User: The target is the RNA polymerase alpha subunit C-terminal domain-containing protein, from Bacteria.
Target sequence: MEAKNTTSPFGKLGNPAQRALANAGITTLQQLSTFTEKEILKLHGMGKASLPILRSALEQVGLAFAG
Starting binder, the first template: SIARANRALRDKYARAFYRDFGRLERRAAGNPELLAKVRQFVRLNERVLRKFERNLGEPRSRALLTQFGVDIAAKVRQFEAEIRAQ

The predicted pose of the binder on its target:
């Protein structure tokens, strides 16, 4: 039996990236989809390695970063 | 048309959103930290509502609006619980 997925809707992010989104108040993929990748990289604690993870999470529900 | 139906749905969810969060802001007024969280959530979801306005013709917008409604209802319950705990 596979355990229930414990990741947030954003996929498996490192703690700094999770805090960056939380501090910005971004808690849903629809909210995330209103930002460009460049805007997300400006968040304190958000590294480039998180972008493929976030991009994949958006694509799984038919969304994409803005712009 | 798809766009007209999605406009009606978007407007319905927007009205409910502002009604519920207006109430939550008033109830959180005595707790600056909680009020700031509520207002931040409002600002972020205003971006989502504006995105829907630009995409009303998309067939996927109906499903996304439905998910928006689900997400908002869940967050209202979460904030109500936080208010009761203060």
């Amino acid at each position: 039996m596979e355990a229930k997925n414990t990741t947030s809707p954003f996929g498996k992010l490192g703690n700094p990236a999770q805090r960056a989104l939380a501090n910005a108040g971004i808690t849903t993929l629809q909210q995330l989809s209103t930002f460009t990748e460049k805007e997300i990289l400006k968040l304190h604690g958000m590294g480039k390695a998180s972008l493929p993870i976030l991009r994949s999470a958006l694509e799984q529900v038919g969304l994409a970063f803005a712009g | 048309s798809i766009a007209r139906a999605n406009r009606a749905l978007r407007d319905k969810y927007a009205r409910a959103f502002y009604r519920d969060f207006g109430r939550l802001e008033r109830r959180a007024a005595g707790n600056p930290e909680l009020l700031a969280k509520v207002r931040q959530f409002v600002r972020l979801n205003e971006r989502v509502l504006r995105k829907f306005e630009r995409n009303l013709g998309e067939p996927r917008s109906r499903a996304l609006l439905t998910q928006f409604g689900v997400d908002i209802a869940a967050k209202v319950r979460q904030f109500e619980a936080e208010i009761r705990a203060q």
Every structure and binding effect discussed here is computed, not measured in an experiment. The first variant is Q40M/R47N. What do those swaps do?

Expert: Both residues sit on the binder's helix 2. Q40's side chain hydrogen-bonds to the backbone of the target's N23 and A24 and rests against G25. R47 forms a salt bridge with the target's E39, hydrogen-bonds to T34's side chain and backbone, and lies along F35. The variant is predicted to be strongly deleterious, so the template stays. M40 keeps only nonpolar contact with A24 and G25, and N47 touches just T34. The likely reason is lost polar and charged bonding, since neither new side chain replaces it.

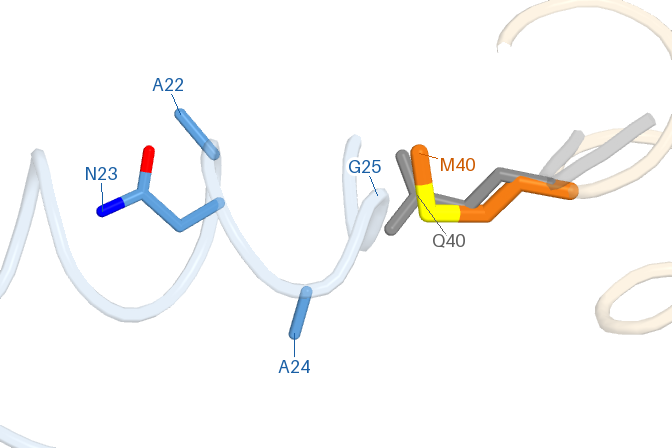
Close-up of Q40M, with the old side chain gray, the new one orange and the target's N23, A24 and G25 blue. Each close-up shows one of several predicted models, with close polar atoms joined by dashes; only those that persist from model to model count as bonds in the text.

User: Next is R47K/F52W, on the same template. How does it fare?

Expert: R47 has the bonds just described; F52, further along helix 2, only grazes the target's Q30. The pair is predicted to destabilize the complex severely, and it is not kept. The model finds no dependable placement for this variant, so there are no new contacts to interpret. Lysine keeps arginine's positive charge, which suggests that charge alone may not be enough at 47, but the larger aromatic at 52 could equally be responsible.

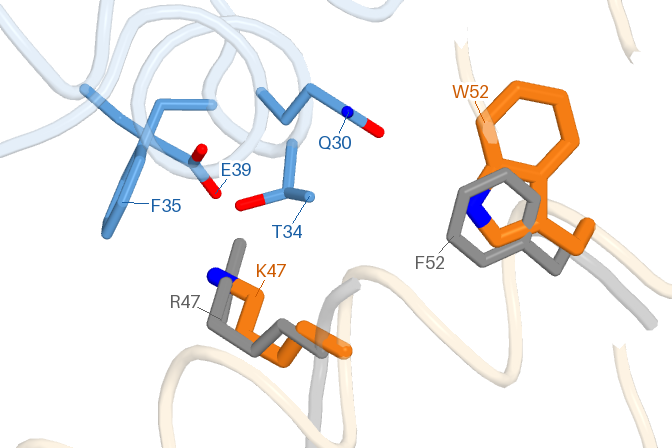
Close-up of R47K and F52W near the target's Q30, T34, F35 and E39.

User: What about F41R/N45S?

Expert: These helix 2 residues both lightly brush the target's Q31. The variant is predicted to be strongly deleterious, and the template is unchanged. R41 still brushes Q31, S45 has no lasting contact, and the binder's L64 no longer sits against Q30. Such small shifts don't explain so large a predicted loss.

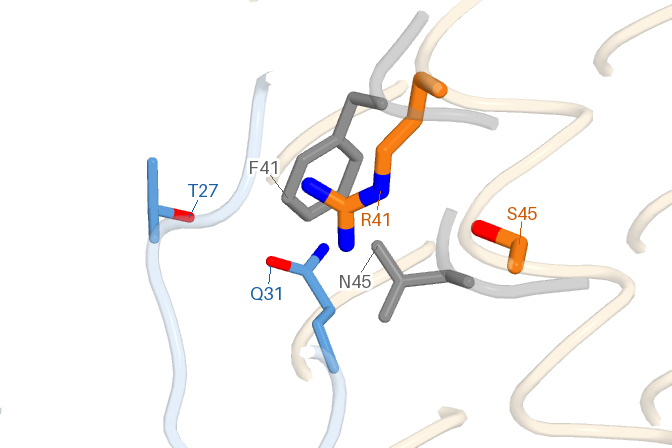
Close-up of F41R and N45S beside the target's T27 and Q31.

User: And F52Q/V70R?

Expert: F52 grazes the target's Q30, while V70, on helix 3, has no steady contact with the target. This variant is predicted to be beneficial, so both swaps are carried forward. The contacts hardly move: Q52 still grazes Q30, and R70 touches nothing lasting. One possible reason is that polar or charged side chains suit these lightly used positions better than greasy ones, though the contacts can't confirm it.

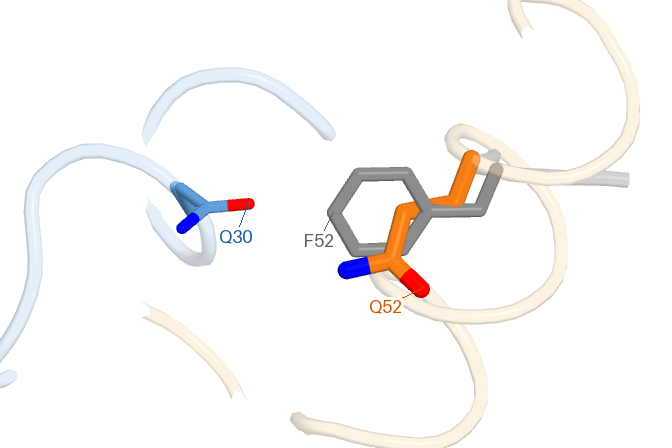
Close-up of F52Q beside the target's Q30.

User: With Q52 and R70 in the template, what does Q67N/F68H do?

Expert: Q67 and F68 are neighbours on helix 3, and each makes slight contact with the target's Q30. Together the swaps are predicted to be deleterious, and they are dropped. N67 and H68 touch Q30 as lightly as before, so the contacts offer no explanation.

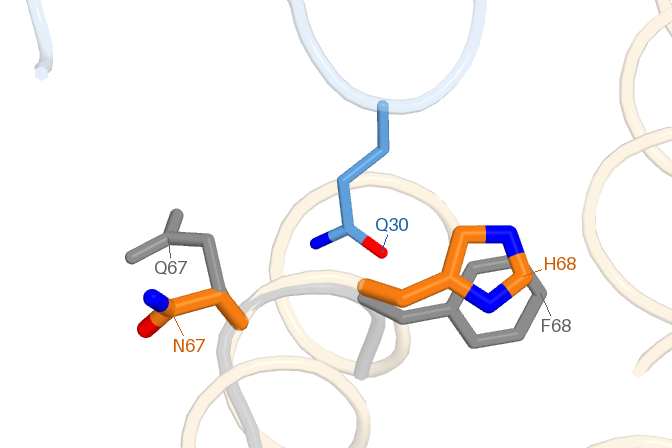
Close-up of Q67N and F68H beside the target's Q30.

User: Now N45S/D71E.

Expert: N45 brushes the target's Q31 from helix 2, and D71 brushes T28 from helix 3. The prediction is strongly deleterious; the template stands. S45 still brushes Q31, and the longer E71 actually rests more firmly on T28. That added contact evidently doesn't rescue the variant, and nothing visible at the interface accounts for the predicted loss.

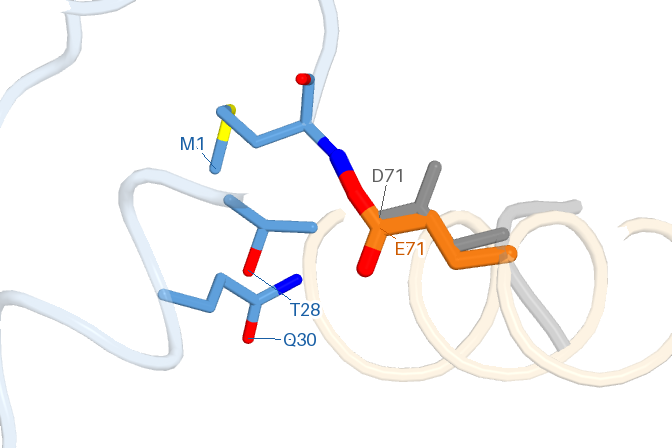
Close-up of D71E near the target's M1, T28 and Q30.

User: What happens with F41Y/R60A/G69A?

Expert: F41 brushes the target's Q31. R60, on helix 3, lies against V61 and G62, and G69, also on helix 3, has no steady contact. The trio is predicted to stabilize the complex, and all three swaps join the template. Y41 still brushes Q31, A60 only skims V61 and G62, and A69 touches nothing lasting. Elsewhere, Q52 gains a hydrogen bond to Q30, while Q40 loses its contact with G25 and L44 its contact with I26. The new bond between two polar side chains may help, but no single swap can be credited.

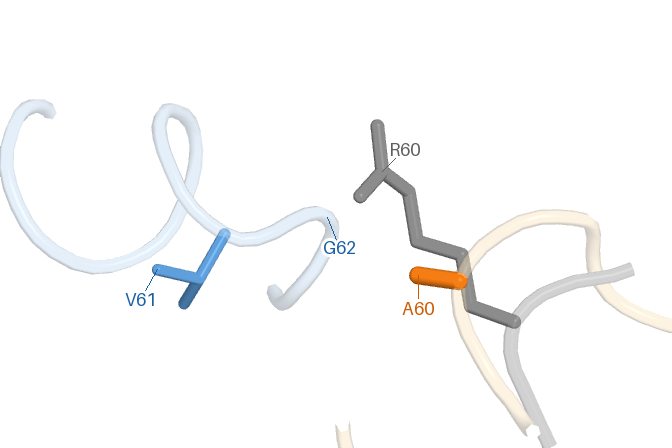
Close-up of R60A beside the target's V61 and G62.

User: A60R/L64R puts arginine back at 60 and adds another. What then?

Expert: A60 skims the target's V61 and G62. L64, on helix 3, hydrogen-bonds to Q30 through its own backbone, while its side chain sits against Q30 and L63. The variant is predicted to be deleterious and is set aside, even though it gains contacts. R60 bonds to V61's backbone, and R64 keeps L64's contacts while adding a bond to G62's backbone. Perhaps placing charge beside the greasy L63 costs more than the new bonds return.

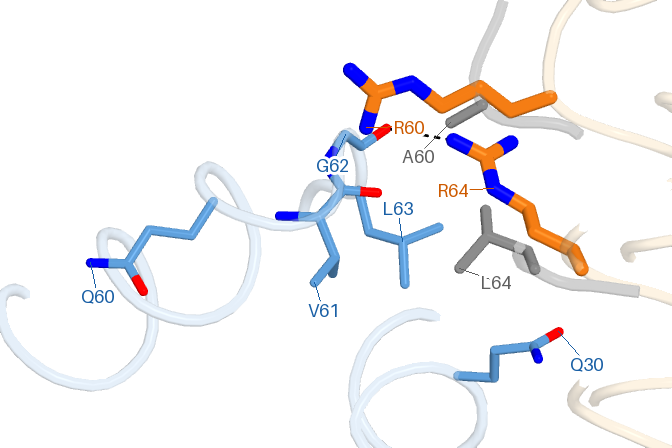
Close-up of L64R and A60R near the target's Q30, Q60, V61, G62 and L63.

User: How about Q40L/L44Q/K75E?

Expert: In the current template, Q40 hydrogen-bonds to the backbone of the target's A24. L44, on helix 2, nestles against G25, Q31 and F35, and K75, on helix 3, has no steady contact. The variant is predicted to be roughly neutral, so the template is retained. L40 contacts A24 and G25, Q44 takes up a bond to A24's backbone while keeping L44's contacts, and E75 bonds to T27 and Q31. Against that, K51 loses its bond to A64's backbone and Q52 its bond to Q30. Gains and losses may simply offset each other.

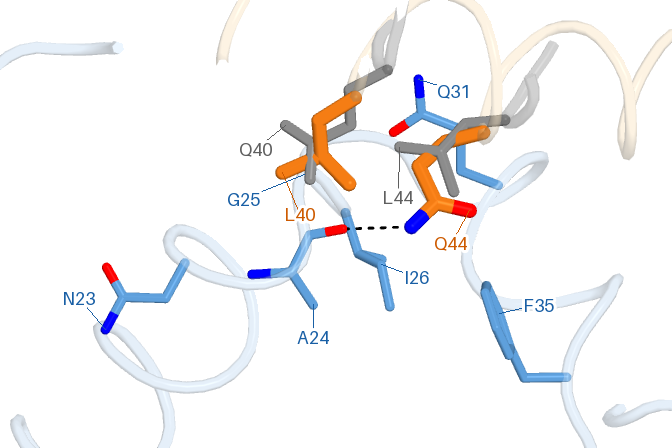
Close-up of L44Q and Q40L near the target's N23, A24, G25, I26, Q31 and F35.

User: Same positions, different residues: Q40K/L44R/K75H?

Expert: The old contacts are the ones just given for Q40, L44 and K75. This time the prediction is strongly deleterious, and the template holds. K40 bonds to N23's backbone, R44 bonds to A24's backbone and still touches G25, Q31 and F35, and H75 bonds to T27. K51, however, loses its contacts with S33's surface and T34, plus its bond to A64's backbone. Extra positive charge at 40 and 44, on the same helix as R47 and K51, may cause repulsion within the binder.

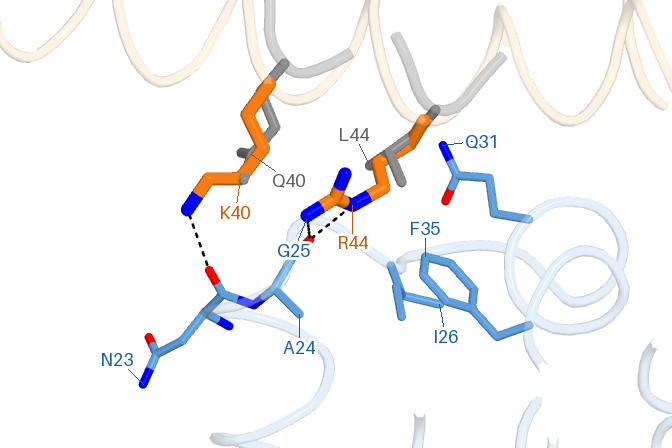
Close-up of L44R and Q40K near the target's N23, A24, G25, I26, Q31 and F35.

User: Then L44V/V48A/Q52P.

Expert: All three are on helix 2. L44 covers the target's G25, Q31 and F35, V48 sits against Q30 and Q31, and Q52 hydrogen-bonds to Q30. The variant is predicted to destabilize the complex severely and is rejected. The model can't place it reliably, so no contacts can be read. Proline tends to break helices, which is a plausible cause, but the two smaller side chains may contribute.

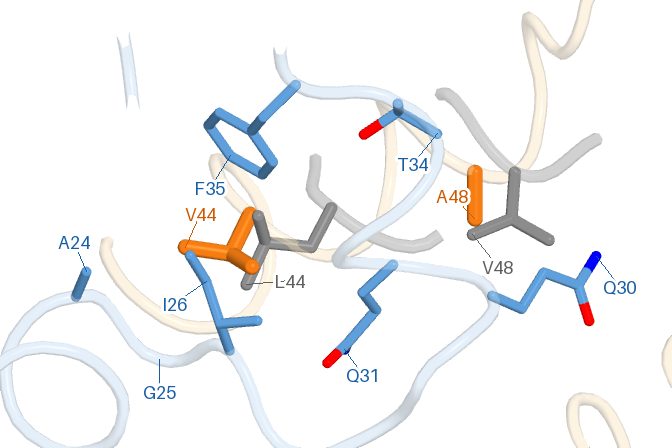
Close-up of L44V and V48A near the target's A24, G25, I26, Q30, Q31, T34 and F35.

User: Y41F/Q67L, which returns 41 to phenylalanine?

Expert: Y41 brushes the target's Q31, and Q67 brushes Q30. The pair is predicted to be strongly deleterious, and Y41 and Q67 stay. F41 and L67 make the same faint contacts, but Q52 loses its bond to Q30. Both swaps remove polarity near two glutamines, which may matter, though the contacts are too slight to explain the size of the effect.

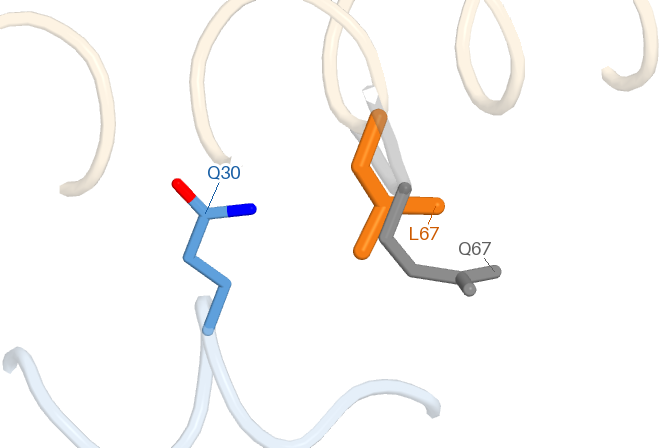
Close-up of Q67L beside the target's Q30.

User: A60G/L64E/F68W?

Expert: A60 skims the target's V61 and G62, L64 has its backbone bond to Q30 and its side-chain contact with Q30 and L63, and F68 grazes Q30. The outcome is predicted to be strongly deleterious, leaving the template as it was. G60 loses steady contact and W68 still only grazes Q30. E64 keeps the backbone bond but not the side-chain contact, probably because a charged group is a poor partner for L63. K51 also loses bonds to the backbone of S33 and A64.

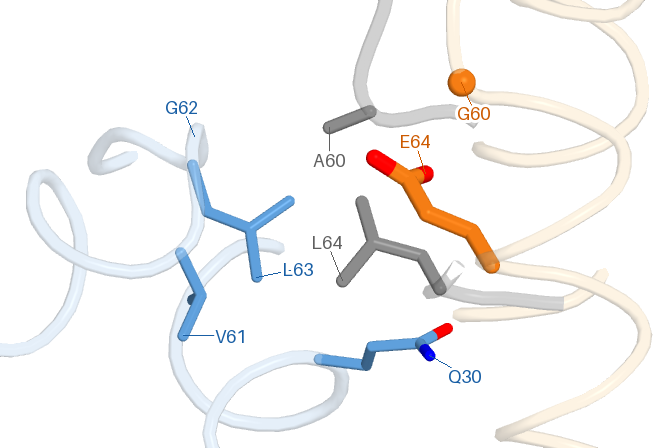
Close-up of L64E and A60G near the target's Q30, V61, G62 and L63.

User: And L44I/L64A?

Expert: L44 covers the target's G25, Q31 and F35, and L64 makes the contacts just described. The variant is predicted to be strongly deleterious and isn't adopted. I44 keeps Q31 and F35 but loses G25, while A64 merely grazes Q30, with no backbone bond and no contact with L63. Alanine is probably too small to fill leucine's place, though I44 may share the blame.

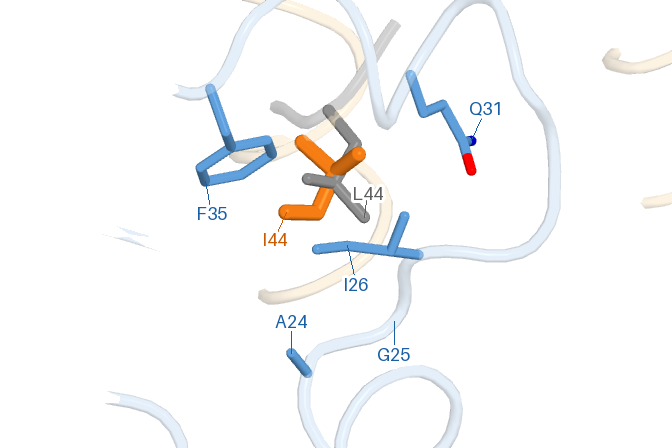
Close-up of L44I near the target's A24, G25, I26, Q31 and F35.

User: What does V48A/K51R do?

Expert: V48 sits against the target's Q30 and Q31. K51, also on helix 2, hydrogen-bonds to S33's side chain and to the backbone of S33 and A64, and lies against T34. The prediction is again strongly deleterious, so V48 and K51 remain. A48 reaches only Q30, whereas R51 reproduces all of K51's contacts. The smaller side chain at 48 is the visible loss, but the arginine can't be cleared.

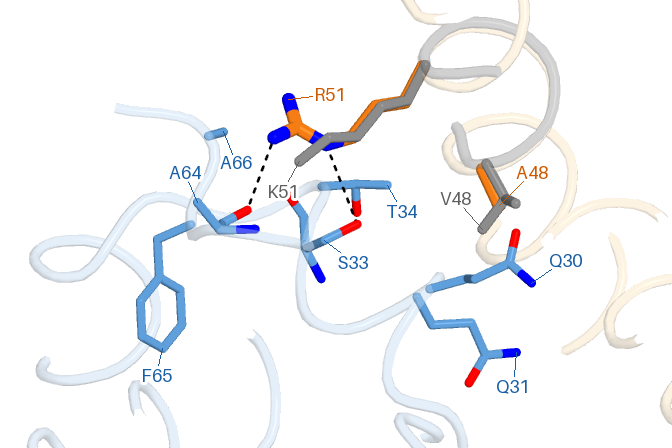
Close-up of K51R and V48A near the target's Q30, Q31, S33, T34, A64, F65 and A66.

User: Q52F/E82K, with phenylalanine back at 52?

Expert: Q52 hydrogen-bonds to the target's Q30; E82, on helix 3, has no steady contact. The variant is predicted to be deleterious, and the template is kept. F52 only grazes Q30, and K82 touches nothing lasting. Phenylalanine's side chain can't hydrogen-bond as glutamine's does, which probably contributes. K51 also loses its bond to A64's backbone.

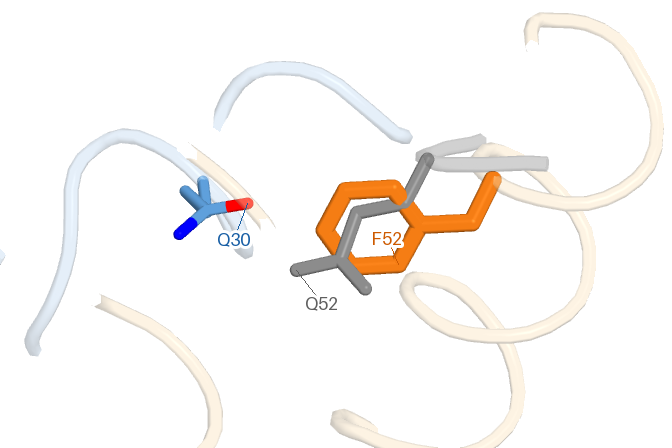
Close-up of Q52F beside the target's Q30.

User: Which design is best overall?

Expert: It is the template carrying F41Y, F52Q, R60A, G69A and V70R, predicted to be far better than the starting design.
Final binder: SIARANRALRDKYARAFYRDFGRLERRAAGNPELLAKVRQYVRLNERVLRKQERNLGEPASRALLTQFARDIAAKVRQFEAEIRAQ

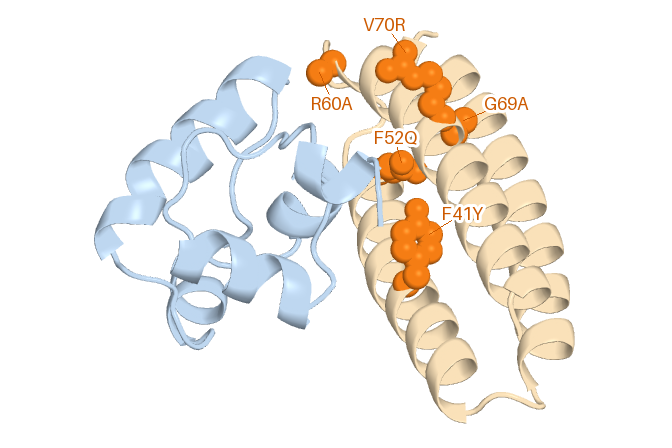
The whole final complex, with the target pale blue, the binder pale orange and the side chains that differ from the start as orange spheres.

User: So what does this target want from a binder?

Expert: The predictions favor a helix 2 that pairs polar anchors with snug nonpolar contacts. R47 serves T34, F35 and E39, and variants with asparagine or lysine there fare far worse, though always alongside another swap. K51 reaches S33, T34 and A64; its one replacement, arginine, came with V48A, so lysine's advantage is unproven.

Between them, L44 and V48 cover G25, Q30, Q31 and F35. Medium-sized nonpolar side chains look suitable, and trimming V48 to alanine is best avoided. Position 44 is less strict: glutamine appears in a neutral variant, while arginine, valine and isoleucine appear in poor ones. Q40 can bond to the backbone around A24, yet leucine is tolerated in that same neutral variant, so polarity there isn't essential.

At 52, glutamine is favored for Q30, over phenylalanine in particular; tryptophan and proline appear only in failed combinations. On helix 3, leucine at 64 suits Q30 and L63, and alanine, glutamate and arginine all occur in worse variants. Finally, more contacts don't guarantee a better prediction, and residues that hardly touch the target can still matter.